The starting design is an antibody Fv that sits against the helices and connecting loops of an XRE family transcriptional regulator. Every structure and binding effect described here is a computational prediction, not a measurement.

Target: MENVQLASRIRAFRKLKGLTQQELAAGTGISLAILGTIERGNRKVSEQELERIASVLNISVEEMQGK

Starting design: VH: EVQLVQSGAEVKKPGSSVKVSCKASGYTFNRYNISWVRQAPGQGLEWMGEILPIIGKTYYAQKFQGRVTITADESTSTAYMELSSLRSEDTAVYYCARFTFSSKVKSTYWGQGTLVTVSS VL: NFMLTQPHSVSESPGKTVTISCTRSSGDIRFEYVQWYQQRPGSAPTTVIYRDNNRPSGVPDRFSGSIDSSSNSASLTISGLKTEDEADYYCQSYDIGTVSWVFGGGTKLTVL

Predicted starting complex, target first:
Amino acid sequence: MENVQLASRIRAFRKLKGLTQQELAAGTGISLAILGTIERGNRKVSEQELERIASVLNISVEEMQGK
Amino acid sequence: EVQLVQSGAEVKKPGSSVKVSCKASGYTFNRYNISWVRQAPGQGLEWMGEILPIIGKTYYAQKFQGRVTITADESTSTAYMELSSLRSEDTAVYYCARFTFSSKVKSTYWGQGTLVTVSS
Amino acid sequence: NFMLTQPHSVSESPGKTVTISCTRSSGDIRFEYVQWYQQRPGSAPTTVIYRDNNRPSGVPDRFSGSIDSSSNSASLTISGLKTEDEADYYCQSYDIGTVSWVFGGGTKLTVL
């Protein structure tokens, strides 16, 4: 449940910034394959991955999590 | 220590272009956006745009779309802002800054500013 | 997109407390962090508050930041006011919808 909600928010914020998955992967240092599974909700996002994604998207970790 | 060091002041004629540089040190240049902000004499701060250097992605304020170009050179850790078709109202101090909400960043760092004067 | 509205000027005596407001025009003030900058005449801005309520190293603890969700605003509070605090103060946030940083209009603080 949390993985699917977080995955959806990550994808939505990425699209708002006009980034492709490849561009977000490059910006975060997360592989495209791993980023794809994160955005599909098929992988728990680590704290380090979440911080990297939030930094590239200019959003707080709290906002990304819907808190 | 994070530092942003900008190129020197410029005097320009209307219709010309100016390109201001911002050399960064003390952090991993390509992982954080560099923004450009200007301030006309006696006025407030005005965000112009930013670049994420690792991918070259840029975002521009609507007011400057079509006149501003922001670039970055990772090999020299330097960002550039070029403003074209200059007018007298473009007279301002231009700042670069590293704006981010990253929890690893404990302050915003600003360049010293570059005065651009546009006069006939 | 939203605006951040600050009072144009505030004044207060040395030793007293001043609060500078920063009101967000649309969307919840809590959606994005608010940062605060001090700018003395002829100088670049410097950070006094980052991510709502944090102070950089070297900023005295008499500077504090807060968020008031009921008024949809952020505030910078300076207690024990000193003449050296006389400056312009700007709030800043981020508008993810327009993918842009947003500044308040600035507040001139006069220490009488």

Numbering is sequential along each chain. Antibody residues are marked heavy or light, and all others belong to the target.

Heavy K57 and Y59 hydrogen-bond to the target backbone at G18 and K17 respectively, while light I96 lies against F13, L16 and K17. Heavy F101, light Y94 and light W101 gather around target N58, and light CDR1 meets the stretch from I59 to E63.

## Step 1: Heavy 33

The replacement is N to H at heavy position 33, where the asparagine only grazes target K17 and N58. With this change, binding is expected to increase greatly over the start. The histidine rests on V56, as heavy L52 now does, so the ring probably fills space that asparagine leaves open. This variant becomes the incumbent, the best design so far and the basis for what follows.

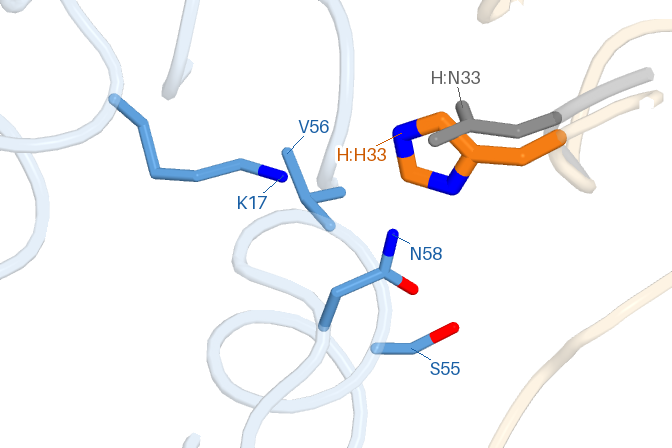
Heavy N to H at 33, with the old side chain gray, the new one orange, and target K17, S55, V56 and N58 blue. Each close-up shows one of several predicted models, with close polar atoms joined by dashes; a bond that most other predictions lack is treated as absent in the text.

## Step 2: Light 94

Y to H at light position 94 replaces a tyrosine that hydrogen-bonds to K17 and leans on N58. Predicted affinity is lower than the incumbent's, so the tyrosine stays. Histidine hardly reaches either partner, which may account for the drop, although heavy F101 gains contact with N58.

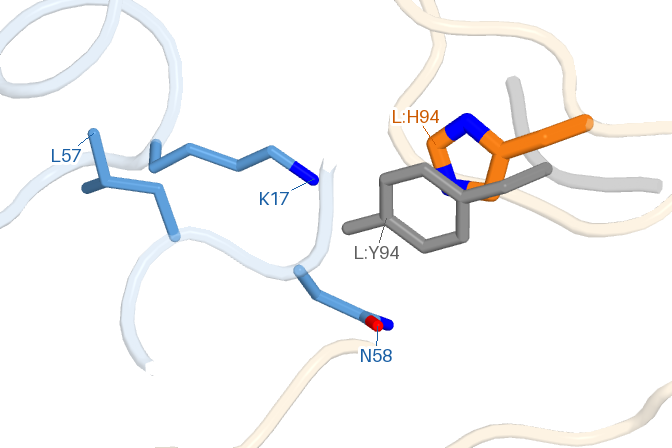
Light Y to H at 94, beside target K17, L57 and N58.

## Step 3: Heavy 33 and 101, light 31 and 32

The heavy chain takes H to N at position 33 and F to L at 101, residues that rest on V56 and I59 respectively. The light chain takes F to R at 31 and E to T at 32, both near E63. As a result, predicted affinity decreases, and the incumbent stands. Light R31 forms a salt bridge with E63 and heavy L101 still meets I59, but heavy N33 loses V56 and light I96 loses I59. Those losses plausibly outweigh the better charge pairing.

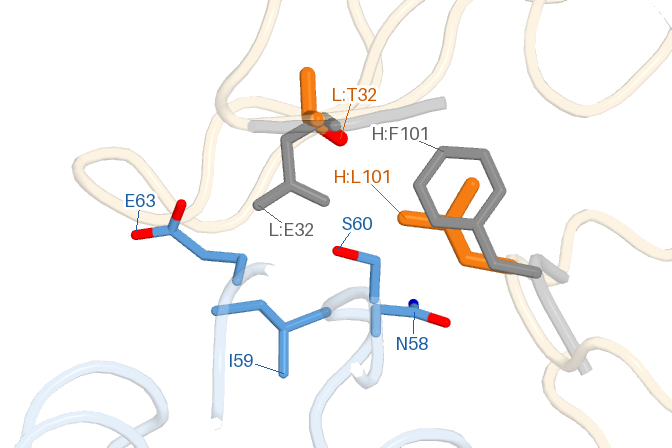
Heavy F to L at 101 and light E to T at 32, with target N58, I59, S60 and E63.

## Step 4: Heavy 33 and 101, light 31 and 94

The heavy residues on V56 and I59 change again: H to Y at position 33 and F to Y at 101. The light chain takes F to Y at 31, which skims S60 and E63, and Y to R at 94, the partner of K17 and N58. Binding is expected to fall sharply, and nothing is kept. Both new heavy tyrosines engage the target, but light R94 puts positive charge beside K17, a likely though unisolated cause.

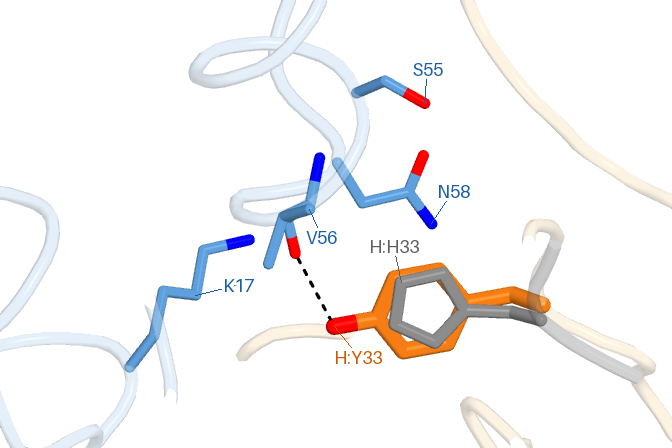
Heavy H to Y at 33, with target K17, S55, V56 and N58.

## Step 5: Heavy 54 and 99, light 32 and 33

The heavy replacements are I to T at position 54, which brushes A26 and G27, and F to N at 99, which brushes N58. The light ones are E to H at 32, near E63, and Y to W at 33, which holds S60 and E62. Computed affinity is far lower, and the incumbent remains. The variant has no reliable placement on the target, so contacts cannot explain the fall.

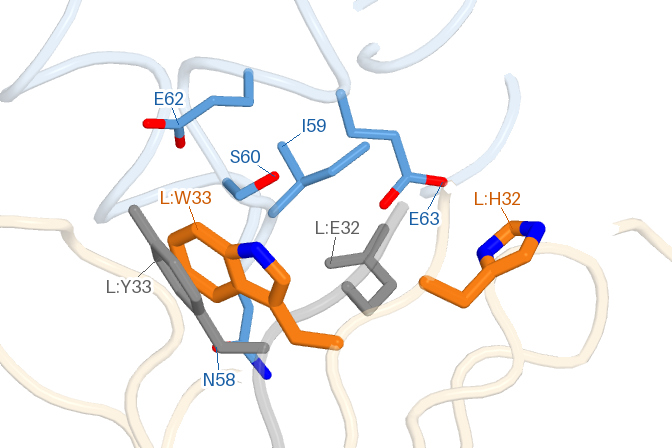
Light Y to W at 33 and E to H at 32, near target N58, I59, S60, E62 and E63.

## Step 6: Heavy 32 and 52, light 33 and 94

The heavy chain takes Y to D at position 32, which grazes S55, and L to H at 52, which lies on V56. The light chain takes Y to F at 33 and Y to R at 94, the hydrogen-bond partners of E62 and K17 respectively. Predicted affinity drops steeply as a result, and the set is discarded. The model gives no trustworthy pose, though the recurrence of light R94 makes it a suspect.

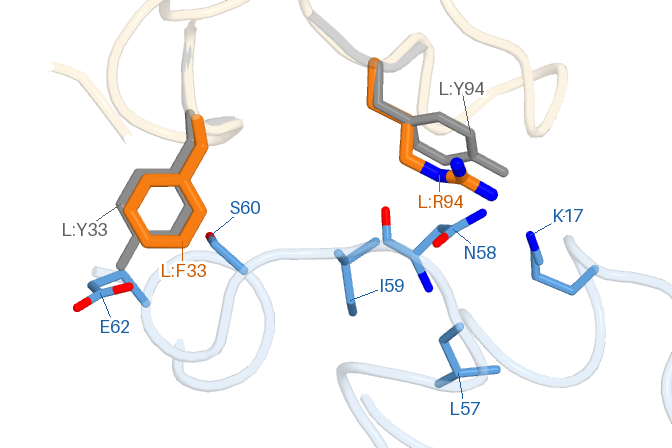
Light Y to F at 33 and Y to R at 94, superposed on the earlier pose near target K17, N58, S60 and E62.

## Step 7: Heavy 100, light 32, 33 and 99

T to N at heavy position 100, just touching S55, accompanies three light replacements: E to L at 32, near E63; Y to E at 33, on S60 and E62; and V to A at 99, on K17. Binding is expected to stay about level, leaving the incumbent in place. Heavy N100 hydrogen-bonds to S55 and light E33 to S60, but the E62 bond disappears and an acid still faces E63. Gains and losses may cancel.

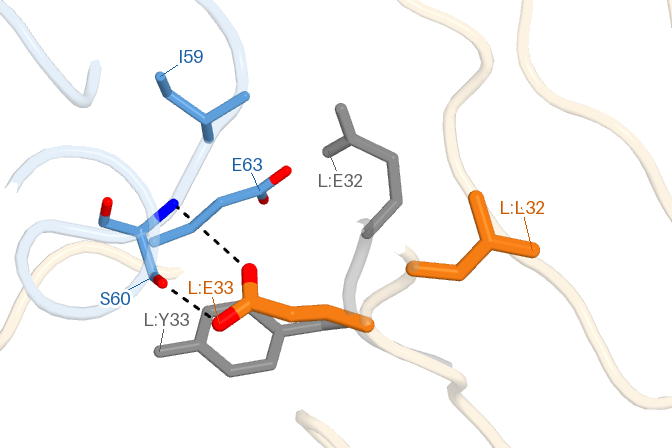
Light Y to E at 33 and E to L at 32, with the old binder superposed on the new pose beside target I59, S60 and E63.

## Step 8: Heavy 101, light 31, 52 and 54

F to L at heavy position 101 alters a contact with I59. The light chain takes F to V at 31, which skims S60 and E63, plus D to N at 52 and N to E at 54, neither in steady contact. Predicted affinity is higher, and all four enter the incumbent. Heavy L101 spans I59 and S60, perhaps fitting that loop better, while the three light residues make little or no contact. No single replacement can be credited.

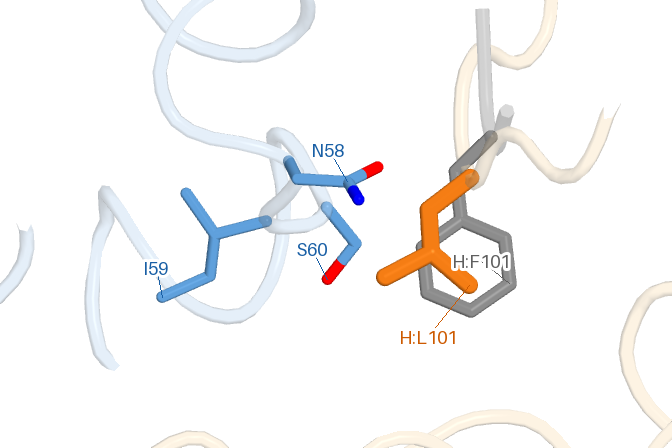
Heavy F to L at 101, against target N58, I59 and S60.

## Step 9: Light 94

Y to N at light position 94 removes the tyrosine bonded to K17. Modelled affinity roughly holds, and the incumbent is unchanged. Asparagine merely brushes N58, heavy L101 loses I59, and light I96 loses K17. The contacts do not explain why this is tolerated when histidine, in an earlier background, is not, but the K17 bond appears dispensable.

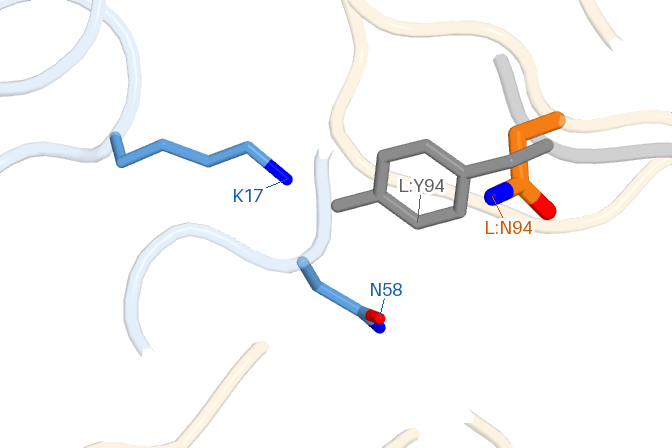
Light Y to N at 94, with target K17 and N58.

## Step 10: Heavy 108

T to N at heavy position 108 changes a CDR3 residue with no lasting target contact. Once it is made, binding is expected to increase, and the replacement is carried forward. The asparagine also stays off the target, but light E32 now meets S60 and light Y94 meets I59. The effect may be indirect, through loop shape.

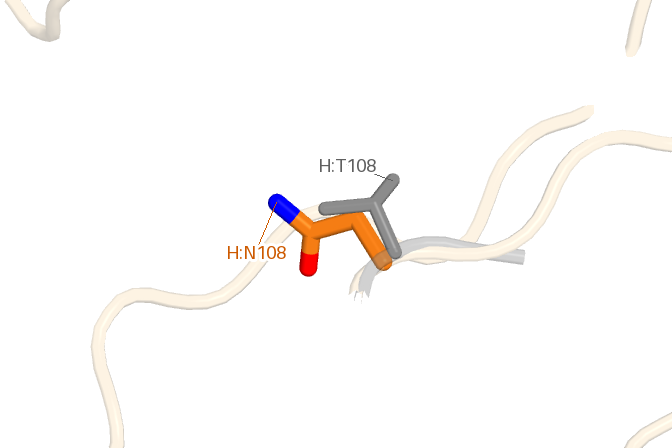
Heavy T to N at 108, with no target residue near enough to show.

## Step 11: Light 33

Y to D at light position 33 replaces a tyrosine that lies across S60 and E62 and hydrogen-bonds to the latter. Computed affinity is lower, so the incumbent stays. Aspartate scarcely reaches S60, and hydrogen bonds from heavy E50 to N58, heavy S102 to E51 and light E32 to the S60 backbone vanish. A short acid seems poorly suited to covering this acidic patch.

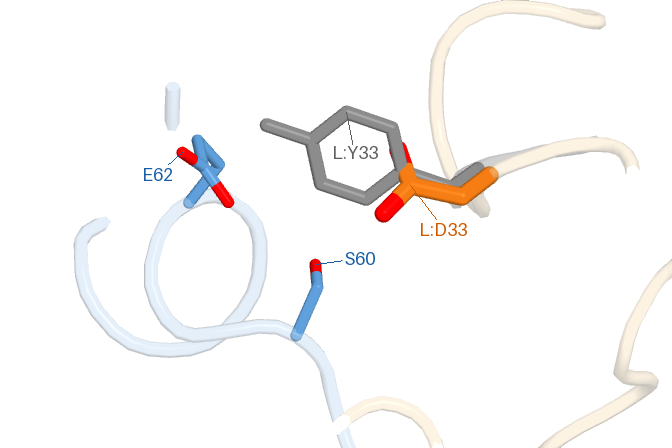
Light Y to D at 33, beside target S60 and E62.

## Step 12: Heavy 31 and 102, light 32 and 33

The heavy chain takes R to T at position 31, against target R52, and S to K at 102, bonded to E51. The light chain takes E to L at 32 and Y to T at 33, bonded to S60 and E62 respectively. Predicted affinity consequently decreases, and none is retained. Heavy K102 meets S55, heavy S103 bonds to E51 and light L32 meets E63. These probably fail to offset the lost bonds, including the salt bridge from light R51 to E62.

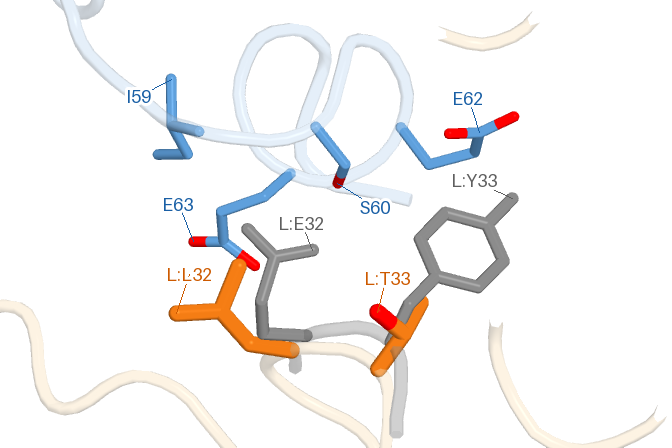
Light E to L at 32 and Y to T at 33, with target I59, S60, E62 and E63.

## Step 13: Heavy 33

H to N at heavy position 33 removes the ring lying on V56 and N58. Binding is expected to decrease greatly, and histidine stays. Asparagine only grazes N58, while heavy E50 and light E32 lose their hydrogen bonds to N58 and S60. The ring apparently helps seat this whole segment.

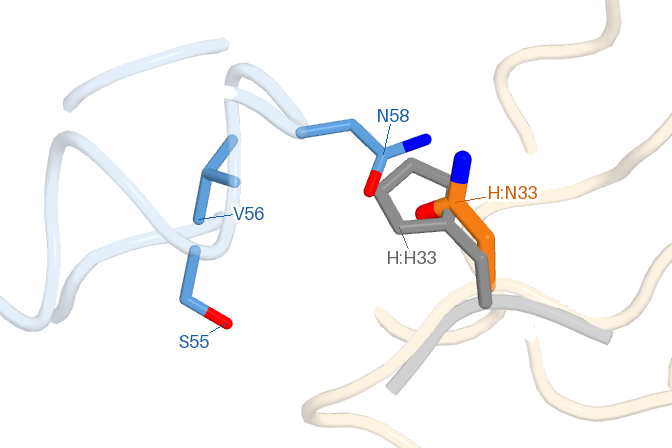
Heavy H to N at 33, with target S55, V56 and N58.

## Step 14: Heavy 99

F to L at heavy position 99 changes a residue in glancing contact with N58. Predicted affinity is similar, and the incumbent keeps phenylalanine. Leucine touches N58 just as faintly, suggesting that the ring adds little.

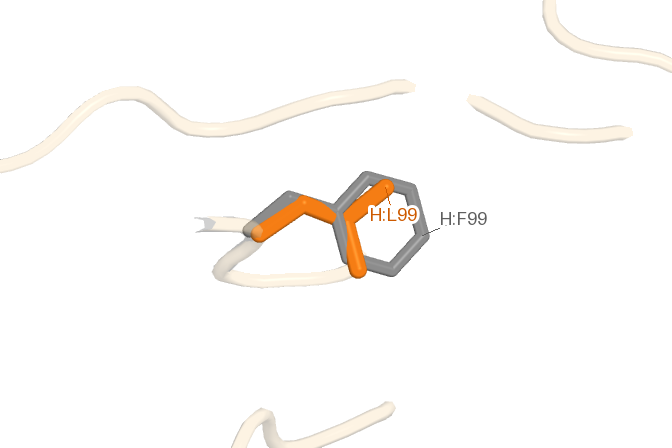
Heavy F to L at 99, with no target residue close enough to draw.

## Step 15: Heavy 59

Y to E at heavy position 59 replaces a tyrosine that lies along K17 and bonds to its backbone. As a result, computed affinity falls sharply, and the tyrosine is retained. Glutamate hardly meets K17, and heavy E50 and light E32 again lose their hydrogen bonds. An opposite charge seems no substitute for the ring's reach and surface.

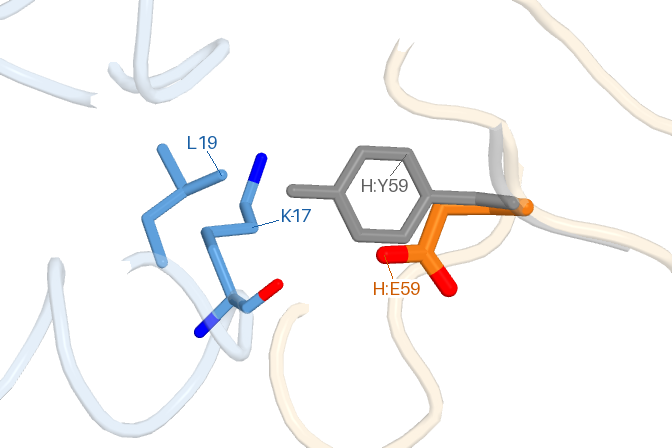
Heavy Y to E at 59, beside target K17 and L19.

## Step 16: Heavy 107, light 31, 33 and 99

S to T at heavy position 107, off the interface, joins three light replacements: V to A at 31, on E63; Y to L at 33, on S60 and E62; and V to I at 99, grazing L16 and K17. Binding is expected to remain about level, and the incumbent stands. Light L33 keeps S60 but loses E62. In possible compensation, light I99 settles on K17 and light E32 no longer crowds E63.

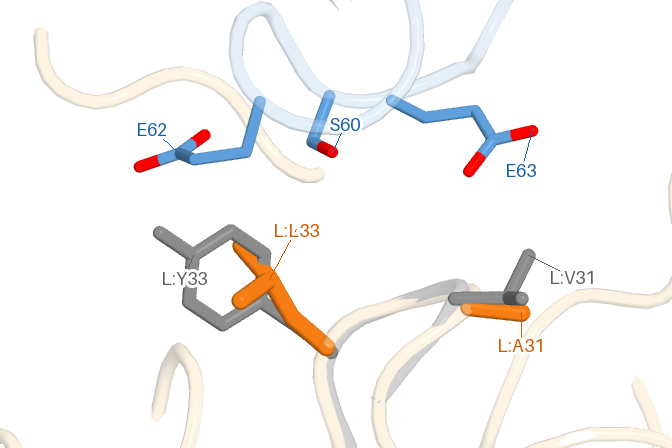
Light Y to L at 33 and V to A at 31, with target S60, E62 and E63.

## What the predictions favor

The best design is the incumbent from step 10, predicted to bind far better than the start. It carries heavy H33, L101 and N108, and light V31, N52 and E54.

Final design: VH: EVQLVQSGAEVKKPGSSVKVSCKASGYTFNRYHISWVRQAPGQGLEWMGEILPIIGKTYYAQKFQGRVTITADESTSTAYMELSSLRSEDTAVYYCARFTLSSKVKSNYWGQGTLVTVSS VL: NFMLTQPHSVSESPGKTVTISCTRSSGDIRVEYVQWYQQRPGSAPTTVIYRNNERPSGVPDRFSGSIDSSSNSASLTISGLKTEDEADYYCQSYDIGTVSWVFGGGTKLTVL

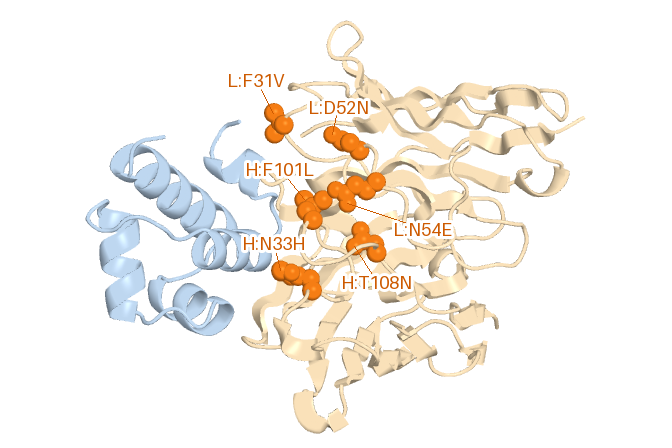
The final complex, with the target pale blue, the binder pale orange and side chains that differ from the start as orange spheres.

The predictions most clearly favor histidine at heavy 33, against target V56 and N58, and tyrosine at heavy 59, along K17. Asparagine at heavy 108 helps without direct contact, while leucine at heavy 101, over I59 and S60, is supported only as part of a group. Light 33 suits tyrosine over S60 and E62, although leucine and glutamate, which still reach S60, are tolerated alongside other replacements. Light 94 accepts tyrosine or asparagine, and heavy 99 phenylalanine or leucine.

The predictions argue against asparagine at heavy 33, glutamate at heavy 59, aspartate at light 33, and histidine or probably arginine at light 94. Overall, they favor close packing around K17 and from V56 to S60 over simply matching the target's charges.